# Fitting an antibody to the helices of an HPt domain

How can an antibody cover a helical surface where oily and aromatic side chains lie among polar and charged ones? It has to bury the first kind while replacing the water it strips from the second. That is the problem at this site on an HPt domain-containing protein from Malikia granosa.

Target sequence: MEGRAMLQQYLASPGPHSLDAAPSASRQPAGLDGLVMNIVHGVAVCGDENAYRRILHQFLERYRAGVAEWRSAPADRGLVLDLAHQLKSVASYLGLERLAATAHEVDDPDASLEQIELAWQRLQATMTEALAAIAAFLSPPPGDSPG

Starting antibody Fv: VH: EVQLVESGGGLIQPGGSLRLSCAASGLTLKYAQLSWVRQAPGKGLEWVSVIFFAGLTNYADSVKGRFTISRDNSKNTLYLQMNSLRAEDTAVYYCARDSRTSHSWGQGTLVTVSS VL: DIQMTQSPSSLSASVGDRVTITCQASQDIRNDLNWYQQKPGKAPKLLIYDADRLQTGVPSRFSGSGSGTDFTFTISSLQPEDIATYYCQQDYRWLWTFGQGTRLEIK

All structures and binding effects here are inferred by computation, not observed in experiments. Residues are numbered sequentially along each chain, not by an antibody scheme. Each variant is built on and compared with the current lead, initially the starting antibody.

## Heavy-chain F52L and R97H, light-chain W94L

Problem: What happens when two aromatics become leucines and an arginine becomes histidine?

Solution: Predicted affinity falls. Light-chain Leu94 lacks tryptophan's contacts with target Ile55 and Val90, heavy-chain position 52 loses target Gln86, and heavy-chain His97 finds no steady partner. Reduced packing may be responsible, though no swap is isolated.

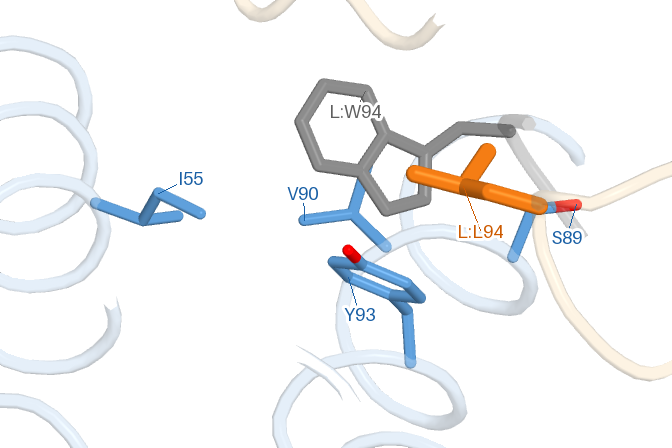
Light-chain W94L beside target Ile55, Ser89, Val90 and Tyr93, with the old side chain gray, the new orange and target residues blue. Dashes in these pictures mark polar contacts in a single prediction; only those that persist from model to model count as bonds in the text.

## Heavy-chain A32S and A54L

Problem: How do larger replacements for two alanines fare?

Solution: The variant comes out ahead in the prediction and becomes the current lead. In CDR-H2, Leu54 keeps alanine's contacts with target Arg62 and Tyr63 and adds Trp70. Heavy-chain position 32 still only grazes target Gln86. Extra burial may help, but neither swap can take sole credit.

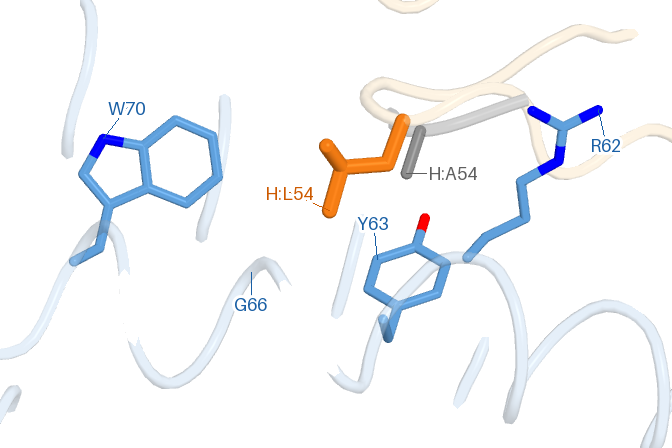
Heavy-chain A54L with target Arg62, Tyr63, Gly66 and Trp70.

## Heavy-chain F53I and L56F

Problem: Can CDR-H2 give up one aromatic ring and add another?

Solution: Binding is less likely, by the model. Heavy-chain Phe53 nestles among target Tyr63, Trp70, Leu83, Gln86 and Leu87; isoleucine keeps only Gln86. The pose shifts, and heavy-chain position 56 trades target Gln58 and Tyr63 for Ile55 and Tyr93. Shape apparently matters beyond hydrophobicity.

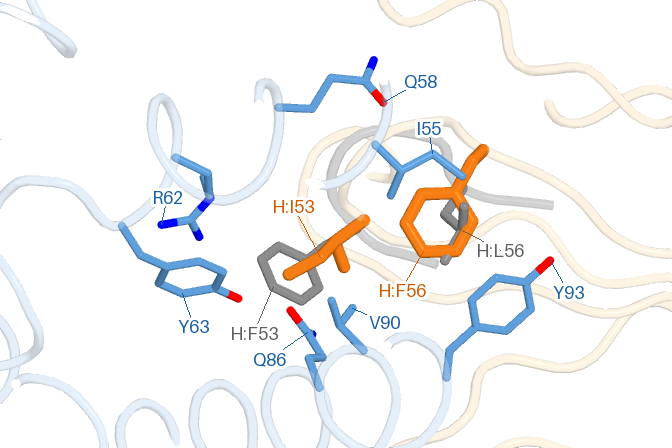
Heavy-chain F53I and L56F near target Tyr63, Gln86 and Val90, with the old binder overlaid on the new pose.

## Heavy-chain Y31E and F53M, light-chain R53L

Problem: What follows from replacing two rings and an arginine?

Solution: Predicted affinity falls sharply. Heavy-chain Glu31 pairs with target Arg62 but loses tyrosine's packing against Trp70 and Leu79. Heavy-chain Met53 misses phenylalanine's hydrophobic partners, light-chain position 53 loses its salt bridge to target Asp110, and the antibody repositions. The new charge pair seems insufficient compensation.

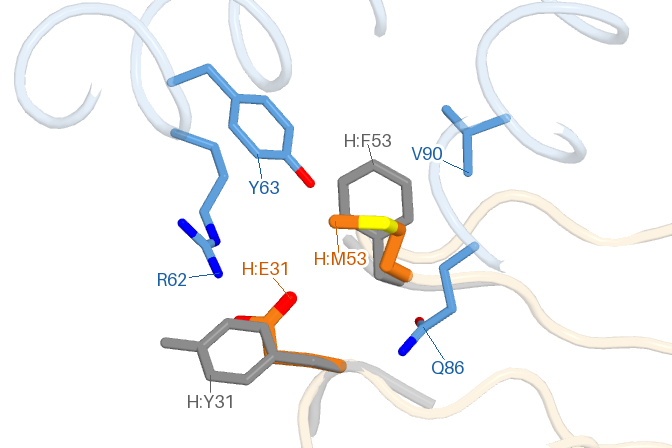
Heavy-chain F53M and Y31E near target Arg62, Tyr63 and Gln86, with the old binder overlaid on the new pose.

## Heavy-chain L54A, light-chain R93Y and L95I

Problem: What if CDR-H2 regains its alanine while CDR-L3 takes tyrosine and isoleucine?

Solution: Predicted affinity rises, and all three swaps carry forward. Light-chain Tyr93 touches target His41, Ser92 and Tyr93, where arginine met only the last. Light-chain Ile95 loosens its contact with that target tyrosine, and heavy-chain Ala54 retains only target Tyr63. The new ring may offset these losses, though this variant cannot separate the effects.

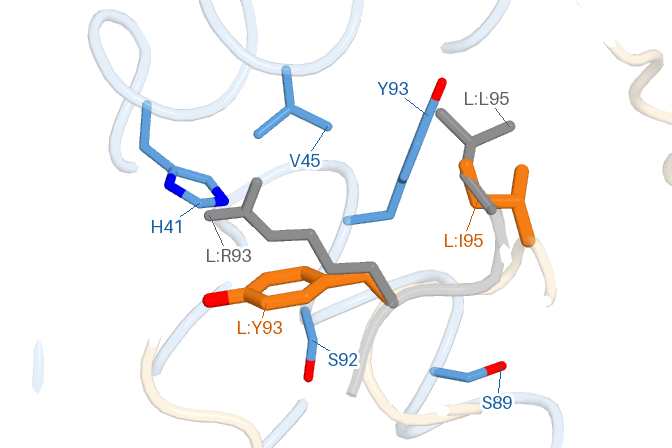
Light-chain R93Y and L95I with target His41, Ser92 and Tyr93.

## Heavy-chain S32T and N58L

Problem: What does a more hydrophobic pair of residues do here?

Solution: This variant lands far behind in the prediction. Leucine cannot make heavy-chain Asn58's hydrogen bond to target Tyr93, while heavy-chain position 32 still just brushes target Gln86. The lost bond is a plausible cause, but threonine may contribute.

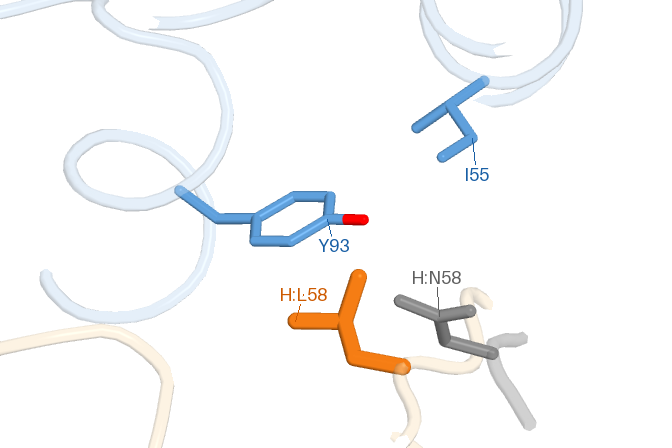
Heavy-chain N58L with target Ile55 and Tyr93.

## Heavy-chain L56E, light-chain D91E

Problem: How does the interface respond to two glutamates?

Solution: The model makes binding much less likely. Heavy-chain Leu56 lies against target Gln58, Phe59, Arg62, Tyr63 and Val90, a patch glutamate hardly engages. Light-chain Glu91 preserves the hydrogen bond to target His85, so replacing a well-packed leucine with a charge is the likelier cost.

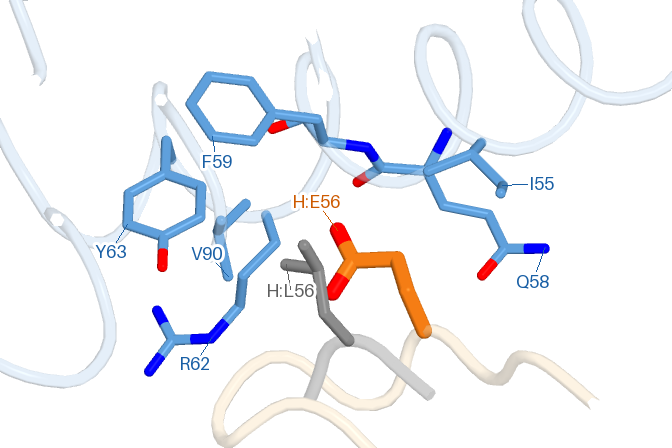
Heavy-chain L56E with target Gln58, Phe59, Arg62, Tyr63 and Val90.

## Light-chain Y93R

Problem: What does restoring this arginine alone reveal?

Solution: Predicted affinity falls. Arginine keeps target Ser92 and Tyr93 but loses His41. This single swap shows that the model prefers tyrosine here, probably because its broad ring also reaches the histidine.

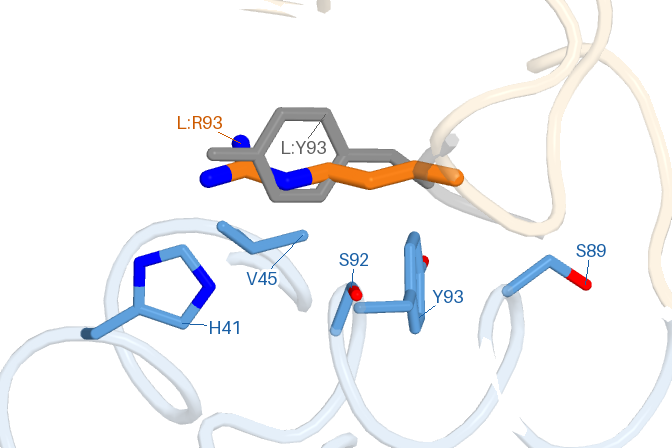
Light-chain Y93R with target His41, Ser92 and Tyr93.

## Heavy-chain F52D

Problem: What if a small acid replaces a CDR-H2 ring?

Solution: The variant is more likely to bind, by the model, and becomes the current lead. Heavy-chain Asp52 exchanges packing against target Gln86 and Val90 for a hydrogen bond to Tyr63. Neighbouring heavy-chain Phe53 gains contact with target Tyr63 and Gln86. Aspartate may both satisfy the tyrosine hydroxyl and leave that ring room to settle.

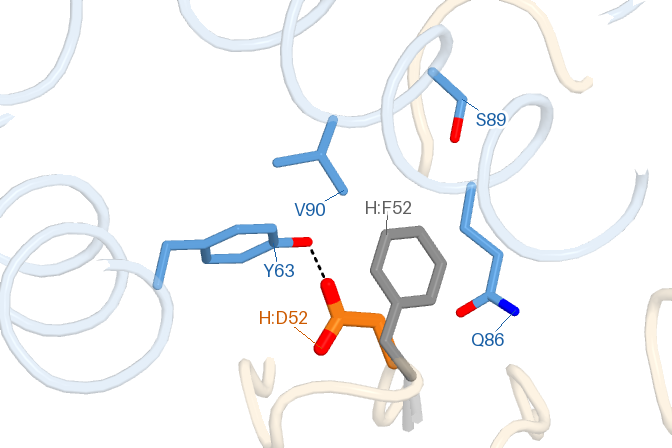
Heavy-chain F52D with target Tyr63, Gln86 and Val90.

## Heavy-chain T57V and N58R, light-chain I95N

Problem: Does redistributing polar groups across these loops matter?

Solution: Predicted affinity holds about level, so the current lead stays. Heavy-chain Val57 loses threonine's hydrogen bonds to target Gln58. However, heavy-chain Arg58 still hydrogen-bonds to target Tyr93, and light-chain Asn95 still rests against it, perhaps preserving what matters more.

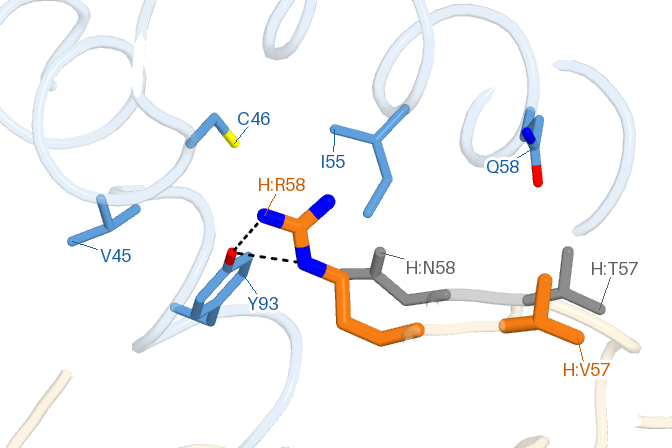
Heavy-chain N58R and T57V with target Ile55, Gln58 and Tyr93.

## Heavy-chain N58H

Problem: How does histidine compare with asparagine?

Solution: The two roughly tie in the prediction, and asparagine stays. Both touch target Ile55 and hydrogen-bond to target Tyr93, suggesting that the bond matters more than which residue supplies it.

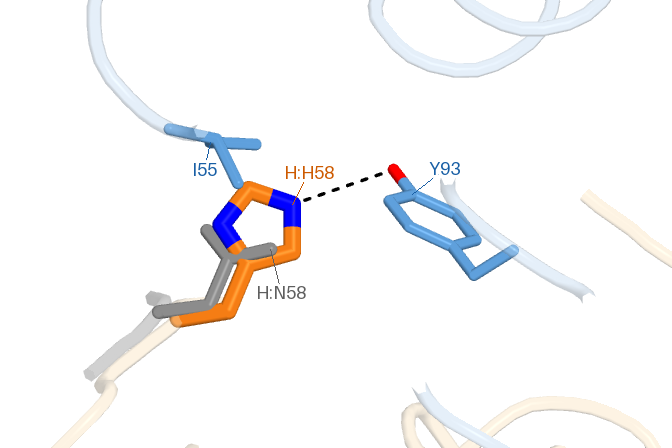
Heavy-chain N58H with target Ile55 and Tyr93.

## Heavy-chain S32A and S99G

Problem: What comes of removing two serine hydroxyls?

Solution: Modelled affinity is essentially unchanged, and neither swap is kept. Heavy-chain position 32 remains marginal, while Gly99 in CDR-H3 loses a hydrogen bond to target Asp82. That bond apparently adds little, perhaps because water can replace it.

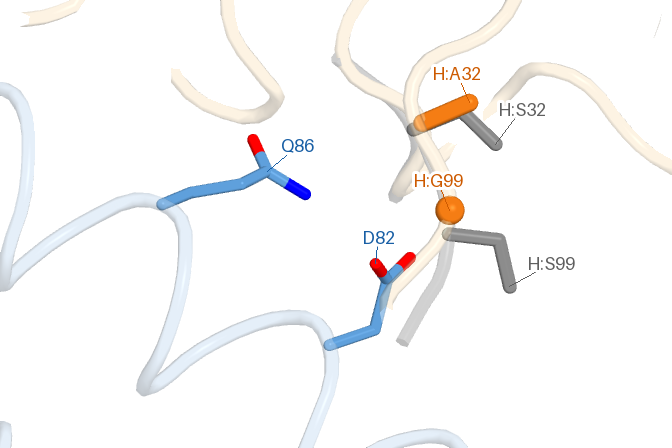
Heavy-chain S99G and S32A with target Asp82 and Gln86.

## Heavy-chain A54L

Problem: What does this leucine do by itself?

Solution: The prediction scarcely moves, so alanine remains. Leucine reaches beyond target Tyr63 to Arg62 and Gly66, but the contacts do not explain why this brings no gain.

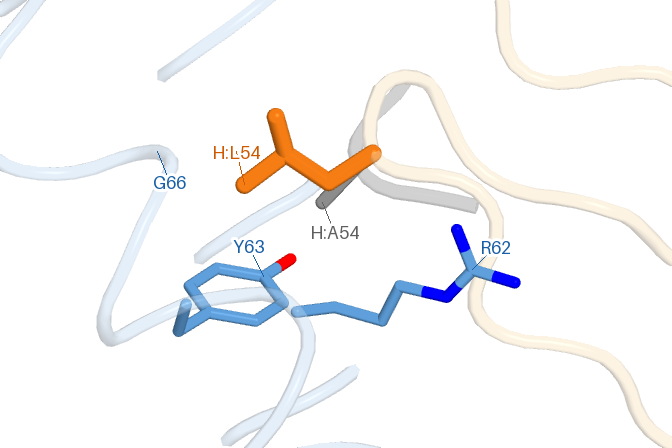
Heavy-chain A54L with target Arg62, Tyr63 and Gly66.

## Heavy-chain F53N and L56Y, light-chain W94F

Problem: What happens when three hydrophobic positions change together?

Solution: Predicted affinity drops steeply. In a shifted pose, heavy-chain Asn53 hydrogen-bonds to target Arg62 instead of packing near Leu83 and Leu87. Heavy-chain Tyr56 keeps only target Gln58, and light-chain Phe94 merely skims target Ser89 and Val90. Together, the swaps probably dismantle the hydrophobic centre of the interface.

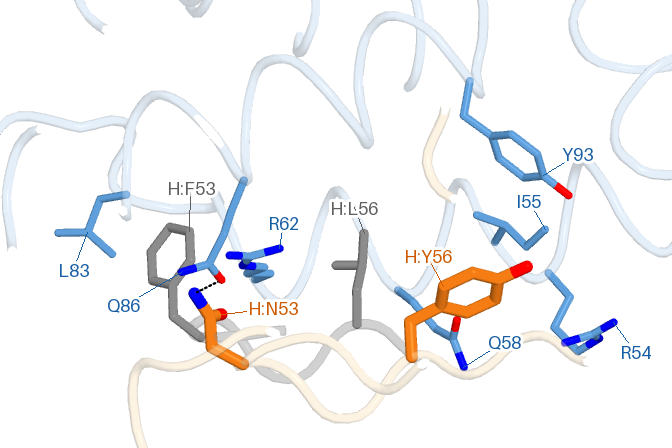
Heavy-chain L56Y and F53N near target Gln58, Arg62 and Leu83, with the old binder overlaid on the new pose.

## Heavy-chain L56K, light-chain I95A

Problem: How do lysine and alanine serve in place of two branched side chains?

Solution: The variant is far less likely to bind, by the model. No reliable pose emerges, so its contacts are unknown. Heavy-chain Leu56 covers target Phe59 and Arg62, where lysine might bury charge and meet repulsion. Light-chain Ala95 may also lose isoleucine's packing against target Tyr93.

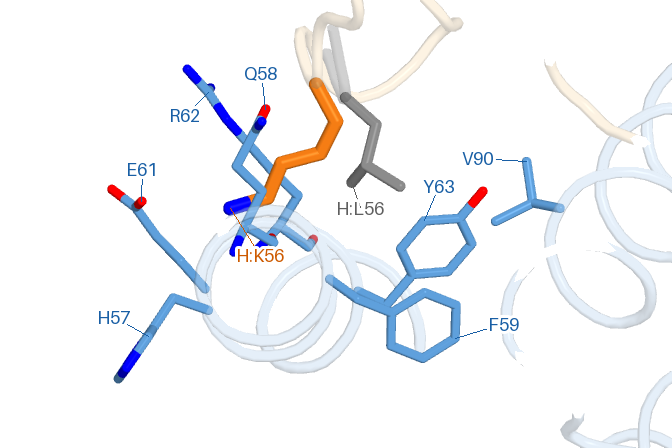
Heavy-chain L56K, overlaid on the earlier design's pose, near target Phe59, Arg62 and Tyr63.

## What this target wants

The best design is the variant that introduces heavy-chain F52D, which also carries heavy-chain A32S and light-chain R93Y and L95I. It comes out far ahead of the start in the prediction, with a confidently modelled interface.

Final sequence: VH: EVQLVESGGGLIQPGGSLRLSCAASGLTLKYSQLSWVRQAPGKGLEWVSVIDFAGLTNYADSVKGRFTISRDNSKNTLYLQMNSLRAEDTAVYYCARDSRTSHSWGQGTLVTVSS VL: DIQMTQSPSSLSASVGDRVTITCQASQDIRNDLNWYQQKPGKAPKLLIYDADRLQTGVPSRFSGSGSGTDFTFTISSLQPEDIATYYCQQDYYWIWTFGQGTRLEIK

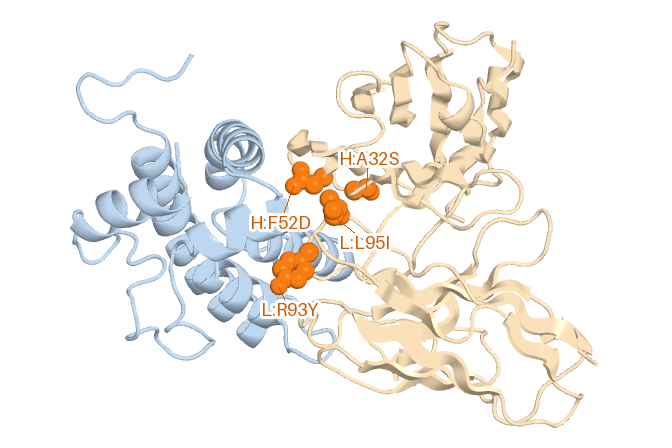
The final complex, with the target pale blue, the binder pale orange and side chains that differ from the start as orange spheres.

The predictions favor a closely fitted hydrophobic centre: heavy-chain Phe53 against target Leu83 and Leu87, heavy-chain Leu56 against target Phe59 and Tyr63, and light-chain Trp94 against target Ile55 and Val90. Heavy-chain Tyr31 extends it to target Trp70 and Leu79. Support for these comes from combined swaps.

Single swaps support a small acid at heavy-chain 52 facing target Tyr63, and tyrosine at light-chain 93 facing target His41. Heavy-chain 58 appears to need a hydrogen-bonding side chain for target Tyr93, while heavy-chain 54 accepts alanine or leucine.

The predictions disfavor variants that remove the ring at heavy-chain 53, put charge or aromatic bulk at heavy-chain 56, place leucine at heavy-chain 58, or shrink light-chain Trp94.